The target is D,D-heptose 1,7-bisphosphate phosphatase from Actinomycetota.

Target sequence: MTGRPAVLLDRDGTLTEPRHHPSRPDDLILRPGVGEPLRSLNALGVALVVVTNQSGMARGLFGRTQLDAMHQRLTELLTGQGVILAGILDCPHHPDGVVPELSVVCACRKPAPGMLLRAARQHGLDLRSSWMVGDFDSDVEAGRRAGCRTALVRADTAEGHGPPPAGPPEFRAASTERVLSHILGWYRAGERP

Starting binder sequence: MTEEEIYEAIRKMLRDYADVLAEFDDDEELRDLLRKVVYGRSGGDFSDEEFDRAFDRAREDMR

Structure prediction before any mutation:
Amino acid sequence: MTGRPAVLLDRDGTLTEPRHHPSRPDDLILRPGVGEPLRSLNALGVALVVVTNQSGMARGLFGRTQLDAMHQRLTELLTGQGVILAGILDCPHHPDGVVPELSVVCACRKPAPGMLLRAARQHGLDLRSSWMVGDFDSDVEAGRRAGCRTALVRADTAEGHGPPPAGPPEFRAASTERVLSHILGWYRAGERP
Amino acid sequence: MTEEEIYEAIRKMLRDYADVLAEFDDDEELRDLLRKVVYGRSGGDFSDEEFDRAFDRAREDMR
Repeated sequence: MTGRPAVLLDRDGTLTEPRHHPSRPDDLILRPGVGEPLRSLNALGVALVVVTNQSGMARGLFGRTQLDAMHQRLTELLTGQGVILAGILDCPHHPDGVVPELSVVCACRKPAPGMLLRAARQHGLDLRSSWMVGDFDSDVEAGRRAGCRTALVRADTAEGHGPPPAGPPEFRAASTERVLSHILGWYRAGERP
Repeated sequence: MTEEEIYEAIRKMLRDYADVLAEFDDDEELRDLLRKVVYGRSGGDFSDEEFDRAFDRAREDMR
């Protein structure tokens, strides 16, 4: 079963400027330079899917209505750049949360790969020819566990957060624009597994 | 990867990601997904036949 290639993307610190638990649509600001490479990936037929840990829900900081409003805002910001997302998946869980039904261990919270696996089913993706892009070590590990190629947005001098991944990212750069440009070049060269 | 290593990887995924993988009603969809995941992790150093035998064993053992 041949699937479609995808770039799976974290939201906070990857597509949008980092904020501590953003809770309103206006808290979302796109990082510089992401529009052009994302448009070019769209033009190649590469699906763009957001996969984001949103433990703010388990922590009682916002609810589903607010999170869905933020997803809608992100879609609008990207559409304004000519970019079409195939979908947005979120994980509202955290084992140490305060909302009982969300304070669980789950298969979807990165570094677990559940959102990436679900995206592959929902959108017909070939994870083998897909990339997971994020700014946390948990993003790299989720990508690795899902069989994706991995890219990390992080300056060389910045330390990782949380447990390190079992292996290094395939590519690393300080800006999302550079990571996306690398991936775009990879697809244009026809380098696929 | 050896067939036994593939089998163990499949069993671990079926156990650890049960909630997500339970959404697959069609064993062929699940087989195709897990083949690609294991292929991506390993660089594709096994045959489809080795994978299929390991998958069938893992599904039977976890019924």

Nothing here was tested at the bench, so all structures and all effects on binding are a model's predictions.

## Mutant 1: Glu23 to Asp, Arg41 to Gly

The binder's Glu23 was changed to Asp and its Arg41 to Gly, and predicted binding was much weaker than for the starting design. Glu23, in the first helix, had formed a salt bridge with the target's Arg118 and a backbone hydrogen bond to its Arg121. Arg41, in the second helix, had rested against target Arg145 and hydrogen-bonded to that residue's backbone.

The mutant could not be placed on the target with confidence, so its contacts were unknown. Asp keeps the negative charge but has less reach, while Gly removes the side chain and tends to loosen a helix. Either could have been responsible. The starting sequence remained the working design.

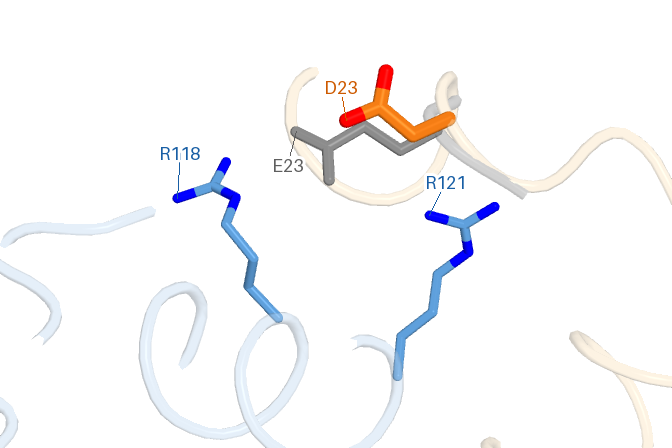
Glu23 to Asp near target Arg118 and Arg121, with the mutant overlaid on the earlier pose, the old side chain in gray, the new one in orange and target residues in blue. Each close-up shows one of several predicted models, with close polar atoms joined by dashes; the discussion ignores those that don't recur across predictions.

## Mutant 2: Leu33 to Phe

Replacing Leu33 with Phe was predicted to weaken binding severely. From the binder's second helix, Leu33 had packed against target Leu117, a hydrophobic spot on a surface otherwise rich in arginine. Phe is also hydrophobic, but its ring is larger and more rigid, and no reliable binding pose emerged. The likeliest reading was that this space suited a leucine and could not take the ring. Leu33 was kept.

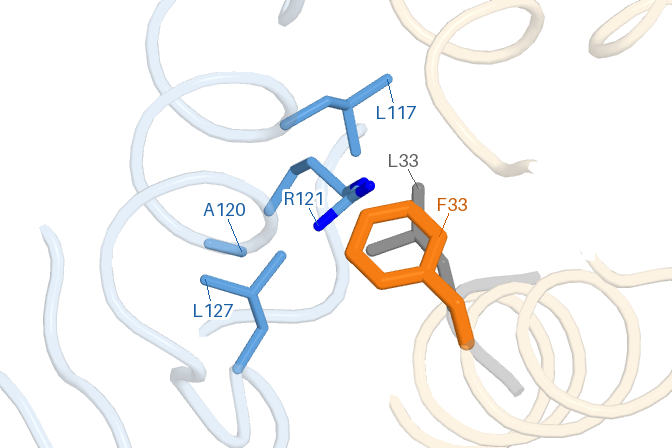
Leu33 to Phe, shown with target Leu117, Ala120, Arg121 and Leu127.

## Mutant 3: Glu23 to Tyr, Glu29 to Asn

With Glu23 changed to Tyr and Glu29 to Asn, predicted affinity decreased sharply. Each glutamate had paired with a target arginine: Glu23 with Arg118, and Glu29, in the second helix, with Arg121. Tyr and Asn can form hydrogen bonds, but being neutral they cannot replace a salt bridge.

The model settled on no trustworthy arrangement for this complex. Removing negative charge opposite a positive patch was a plausible cause, though the share of each mutation could not be separated. Neither was carried forward.

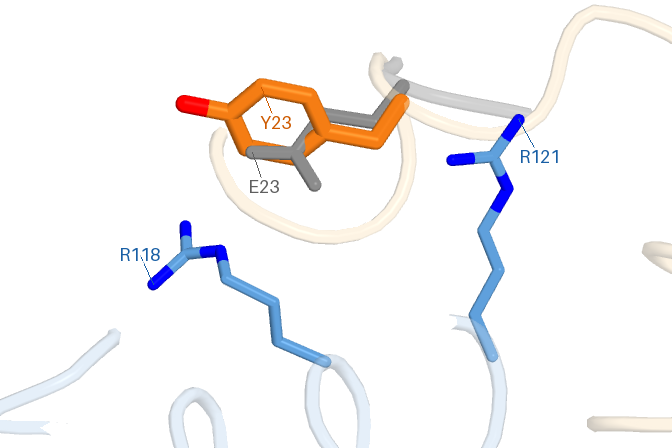
Glu23 to Tyr beside target Arg118 and Arg121, with the mutant superimposed on the earlier pose.

## Mutant 4: Lys36 to Leu

The mutation of Lys36 to Leu was computed to be strongly unfavorable. Lys36, in the binder's second helix, had lain against Asp126 in a target loop. Leu kept that contact and also reached target Arg128, while the binder's Val20 picked up a contact with target Ala107.

The added packing did not explain the loss. One possibility was that a purely hydrophobic side chain sat poorly among the loop's charged groups and backbone, where Lys had at least offered a polar tip. The working design was unchanged.

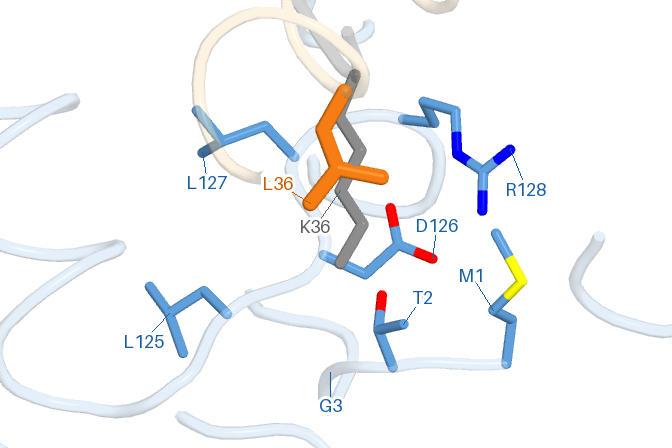
Lys36 to Leu, with the target's Leu125 to Arg128 stretch and its N-terminal Met1, Thr2 and Gly3.

## Mutant 5: Tyr39 to Trp, Arg41 to Gln

Changing Tyr39 to Trp together with Arg41 to Gln was expected to enhance affinity. At position 39, in the second helix, Trp packed against target Arg128 as Tyr had done. Gln41 preserved the hydrogen bond to the backbone of target Arg145, although it no longer packed against that residue as Arg41 had.

Both mutations made chemical sense. The indole of Trp offers an arginine a broader aromatic face, and Gln can bond to a backbone without bringing a positive charge close to Arg145. Neither was tested alone, so the gain belonged to the pair. This mutant became the working design.

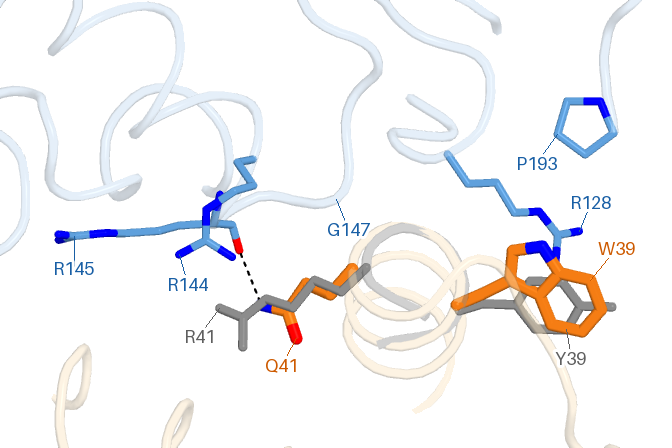
Tyr39 to Trp and Arg41 to Gln, shown with target Arg128, Arg144, Arg145, Gly147 and Pro193.

## Mutant 6: Asp16 to Ile

When Asp16 was replaced by Ile, predicted binding was far weaker than for the new working design. Asp16, in the first helix, had only grazed target Ala107, yet the mutant had no dependable pose on the target.

So slight a contact could not account for the result. Asp may have helped through its negative charge near a basic surface, or by suiting an exposed helical position better than the hydrophobic, β-branched Ile. Asp16 stayed.

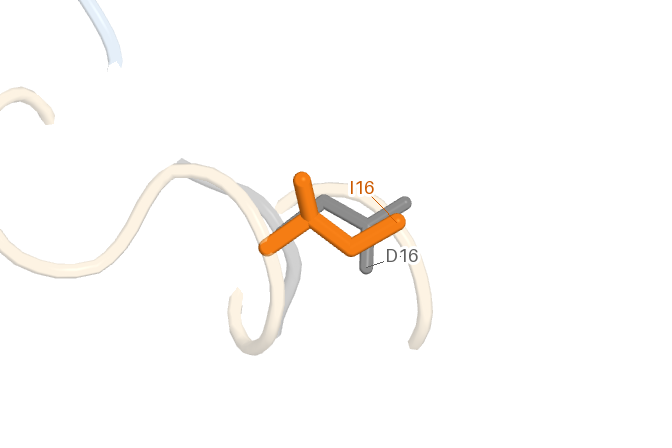
Asp16 to Ile, with no target residue near enough to be drawn.

## Mutant 7: Val37 to Gln

Predicted affinity decreased steeply when Val37 was mutated to Gln. Val37, in the second helix, had packed on target Ala146, a pairing of small nonpolar side chains. With Gln, the model could no longer position the binder confidently. A longer side chain may have been hard to fit here, and its amide would be costly to bury without a hydrogen-bond partner. The mutation was dropped.

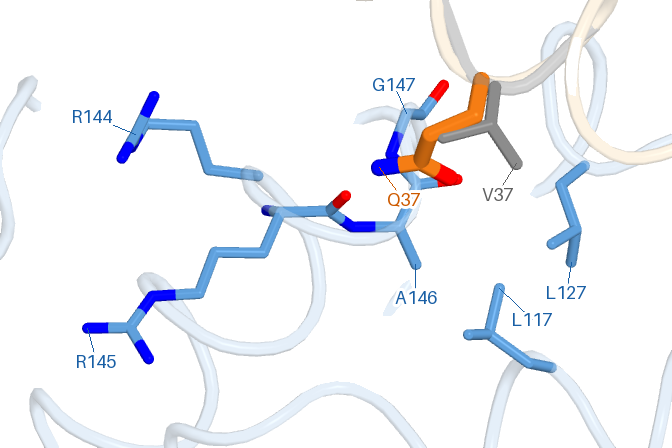
Val37 to Gln, overlaid on the earlier pose, with target Leu117, Leu127 and Arg144 to Gly147.

## Mutant 8: Lys36 to Leu

Lys36 to Leu, now made alongside Trp39 and Gln41, was again predicted to weaken binding greatly. In this working design Lys36 already touched both Asp126 and Arg128 of the target, and Leu touched the same residues.

The contacts therefore gave no explanation. Seeing the same outcome in two backgrounds did, however, support the inference that this part of the target disfavored a side chain with no polar group. Leu was not adopted.

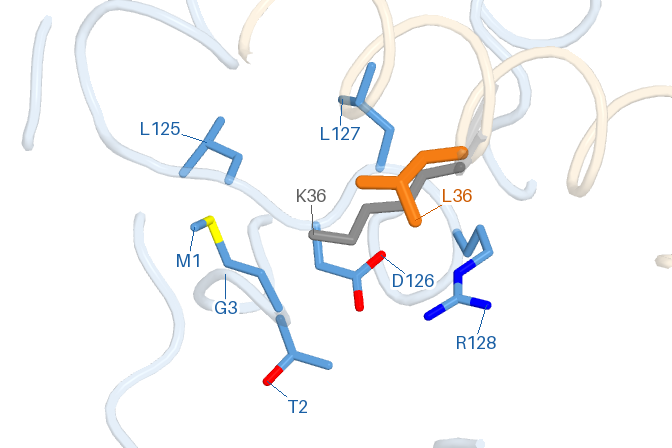
Lys36 to Leu in the Trp39 and Gln41 background, near target Met1 to Gly3 and Leu125 to Arg128.

## Mutant 9: Lys36 to Gln

With Lys36 changed to Gln, predicted affinity increased. Gln gave up the contact that Lys had with target Asp126, kept the packing on Arg128 and formed a hydrogen bond to the backbone of Leu127. In the binder's first helix, Tyr17 also gained packing on target Ala112 and a hydrogen bond to Arg145, which suggested a small shift in how the binder sat.

The result helped to interpret the Leu mutants. Leu and Gln both removed the positive charge, so that alone was evidently not enough. The difference probably lay in the amide of Gln, which can bond to the loop's backbone as Leu cannot. Gln36 joined Trp39 and Gln41 in the working design.

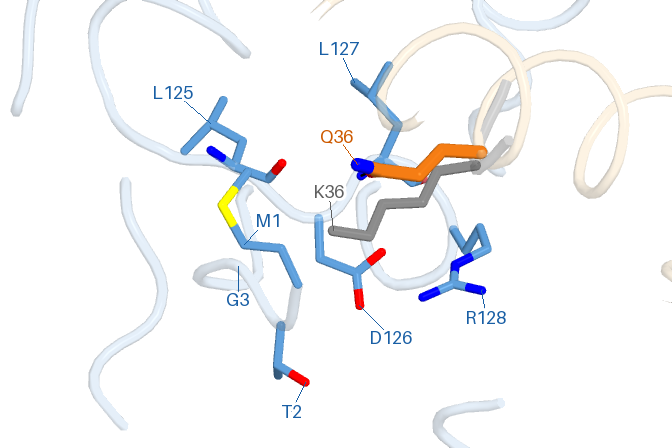
Lys36 to Gln, shown with target Leu125, Asp126, Leu127 and Arg128 and the nearby Met1 to Gly3.

## Mutant 10: Leu21 to Tyr

Substituting Tyr for Leu21 was expected to reduce affinity by a wide margin. Leu21, in the first helix, had only brushed target Leu117, and Tyr packed against it more fully. However, the neighboring binder residue Val20 lost its contacts with target Ala107 and Gly114.

The larger ring may have propped the helix away from the surface, gaining a local contact at the cost of the close fit next door. The working design kept Leu21.

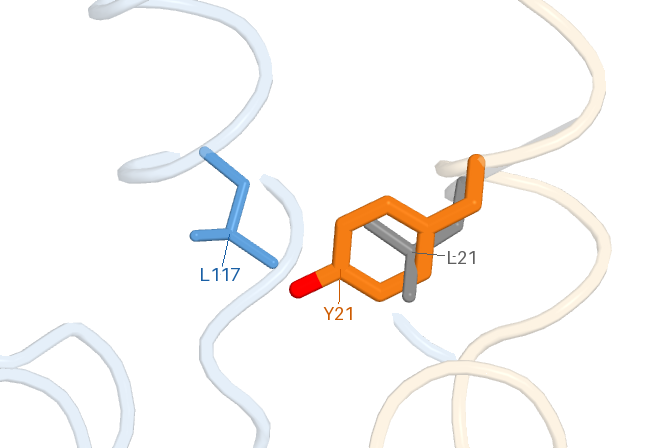
Leu21 to Tyr next to target Leu117.

## Mutant 11: Glu29 to Phe, Trp39 to Glu

The combination of Glu29 to Phe and Trp39 to Glu was computed to be highly unfavorable. Phe29 still packed on target Arg121 but could not make the salt bridge that Glu had. Glu39 kept a contact with target Arg128 and added a salt bridge to it, but lost the packing that Trp had on Pro193. Elsewhere in the binder, Phe24 gained a contact with target Leu117, while Tyr17 lost its Ala112 contact and its hydrogen bond to Arg145.

In effect, an acid and an aromatic had traded roles at two target arginines. Arg121 may have needed the charge, or the Arg128 and Pro193 surface the broad ring, or both. The new salt bridge did not make up the difference, and neither mutation was retained.

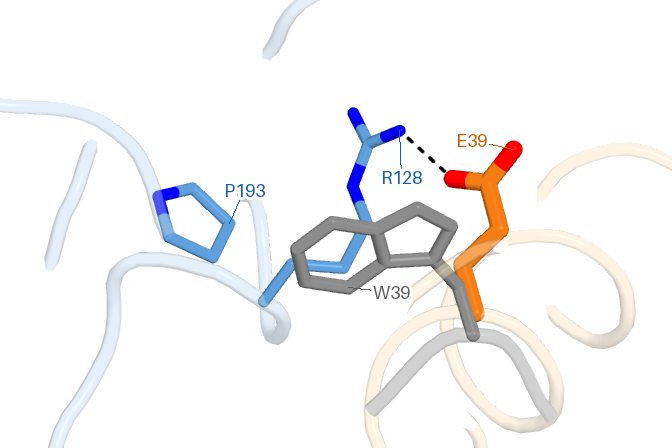
Trp39 to Glu, shown with target Arg128 and Pro193.

## Mutant 12: Phe24 to Leu

Predicted binding was weaker with Phe24 mutated to Leu, though the decline was less severe than for the earlier rejected mutants. Phe24, in the loop between the binder's first two helices, had packed on target Arg121. Leu did so too, but the binder's Glu29 stopped packing against that arginine.

An aromatic ring can lie flat against a guanidinium group, so Phe may have held Arg121 in a position that also suited Glu29. Phe24 remained in place.

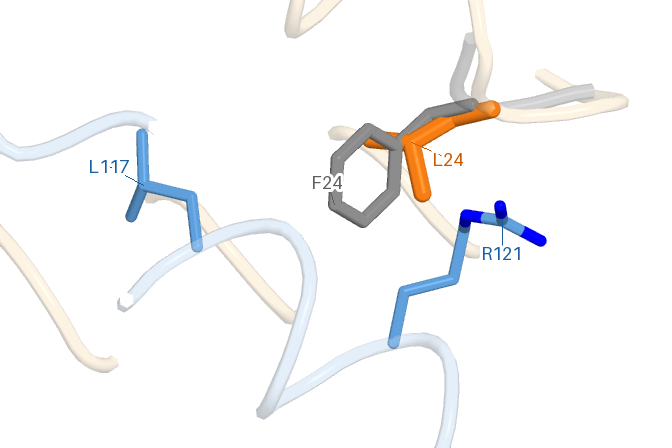
Phe24 to Leu beside target Leu117 and Arg121.

## Mutant 13: Val20 to Tyr, Asp32 to Tyr

Mutating both Val20 and Asp32 to Tyr was predicted to weaken binding substantially. Val20, in the first helix, had nestled against target Ala107, Gly114, Leu117 and Arg118, and Tyr kept these contacts except for Leu117. Asp32, in the second helix, had no consistent partner, whereas Tyr32 packed on target Met1 and hydrogen-bonded to the backbone of Met1 and Gly3.

Meanwhile, binder Tyr17 lost its Ala112 contact and Arg145 hydrogen bond, and binder Glu23 lost its packing on Arg118. A bulky residue facing a glycine in a target helix could have disturbed the fit, and contacts with a possibly mobile N-terminus may have been worth little. Both mutations were discarded.

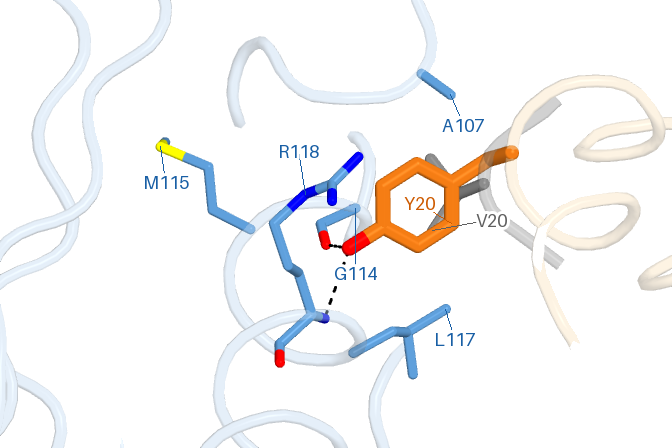
Val20 to Tyr, with target Ala107, Gly114, Met115, Leu117 and Arg118.

## Mutant 14: Val20 to Tyr, Asp32 to Pro

Val20 to Tyr was next paired with Asp32 to Pro, and predicted affinity again decreased greatly. Like Asp, Pro32 had no stable contact with the target. Tyr20 once more lacked the Leu117 contact that Val had made, and binder Glu23 once more lost its packing on target Arg118.

The recurring losses pointed toward Tyr20 as a poor fit, but did not prove it. Both mutants also removed the charge of Asp32, and Pro could have distorted the second helix. The working design stood.

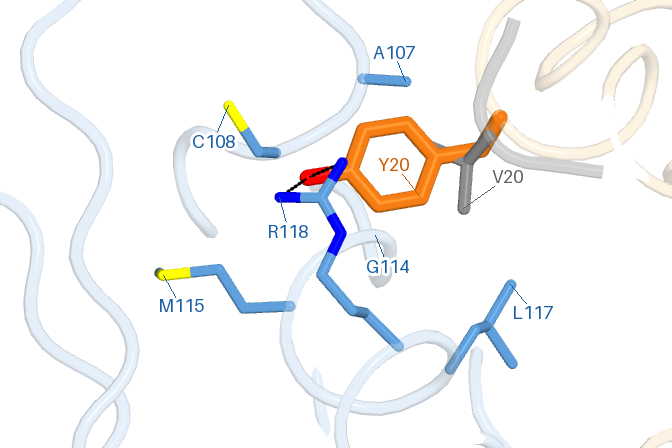
Val20 to Tyr in the Pro32 mutant, with target Ala107, Cys108, Gly114, Met115, Leu117 and Arg118.

## Mutant 15: Gly40 to Ala

Changing Gly40 to Ala was expected to reduce affinity markedly. Gly40, in the second helix, had made only glancing contact with target Gly147. Ala packed against it, and binder Gln36 gained a contact with target Asp126. However, binder Trp39 lost its packing on Pro193, and binder Tyr17 lost both its Ala112 contact and its hydrogen bond to Arg145.

Ala usually stabilizes a helix better than Gly, but where two backbones approach closely, even a methyl group can act as a wedge. That seemed the likeliest explanation, and Gly40 was kept.

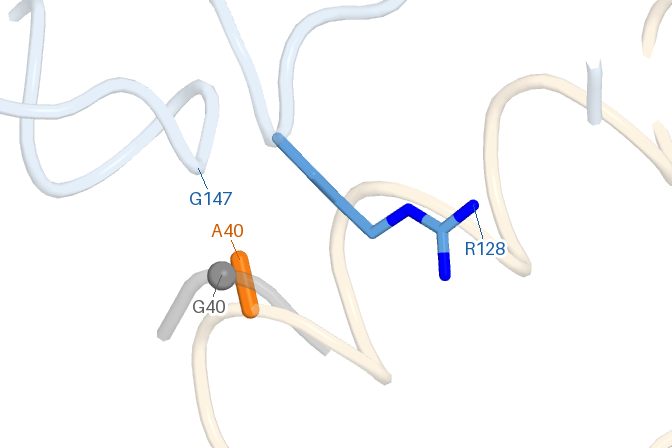
Gly40 to Ala, shown with target Arg128 and Gly147.

## The final design and what the target wants

The best design overall was mutant 9, carrying Lys36 to Gln, Tyr39 to Trp and Arg41 to Gln. Its predicted binding was much stronger than that of the starting design, and its interface was modelled with confidence.

Final binder sequence: MTEEEIYEAIRKMLRDYADVLAEFDDDEELRDLLRQVVWGQSGGDFSDEEFDRAFDRAREDMR

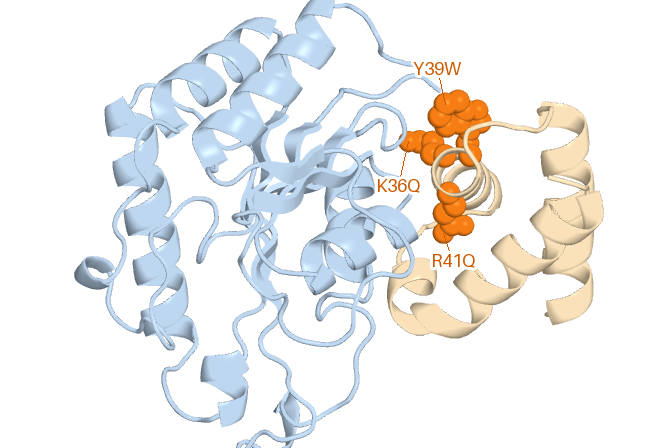
The final complex, with the target in pale blue, the binder in pale orange and the side chains that differ from the start as orange spheres.

The predictions favored compact nonpolar residues against the target's helices: binder Val20 against Gly114 and Leu117, Leu33 against Leu117, and Val37 against Ala146. Binder Tyr17, which was never mutated, packed on target Ala107, Ala112 and Pro113 and hydrogen-bonded to Arg145.

Around the target's arginines, the predictions favored acids and aromatic rings. Binder Glu23 formed a salt bridge with Arg118, while Asp25 and Glu29 did so with Arg121, supported by the ring of Phe24. Binder Trp39 covered target Arg128 and Pro193. Where the target offered its backbone, neutral amides were preferred, with binder Gln36 bonding to Leu127 and Gln41 to Arg145. The evidence for positions 20, 23, 29, 39 and 41 came only from paired mutations and was correspondingly less certain.

The predictions argued against extra bulk at binder positions 20, 21, 33 and 40, against Gln at 37, and against Ile at 16 or Leu at 24 or 36. They also disfavored mutants that shortened or removed the acids facing Arg118 and Arg121. A new local contact was a poor guide by itself, and often came at the expense of the fit elsewhere on the interface.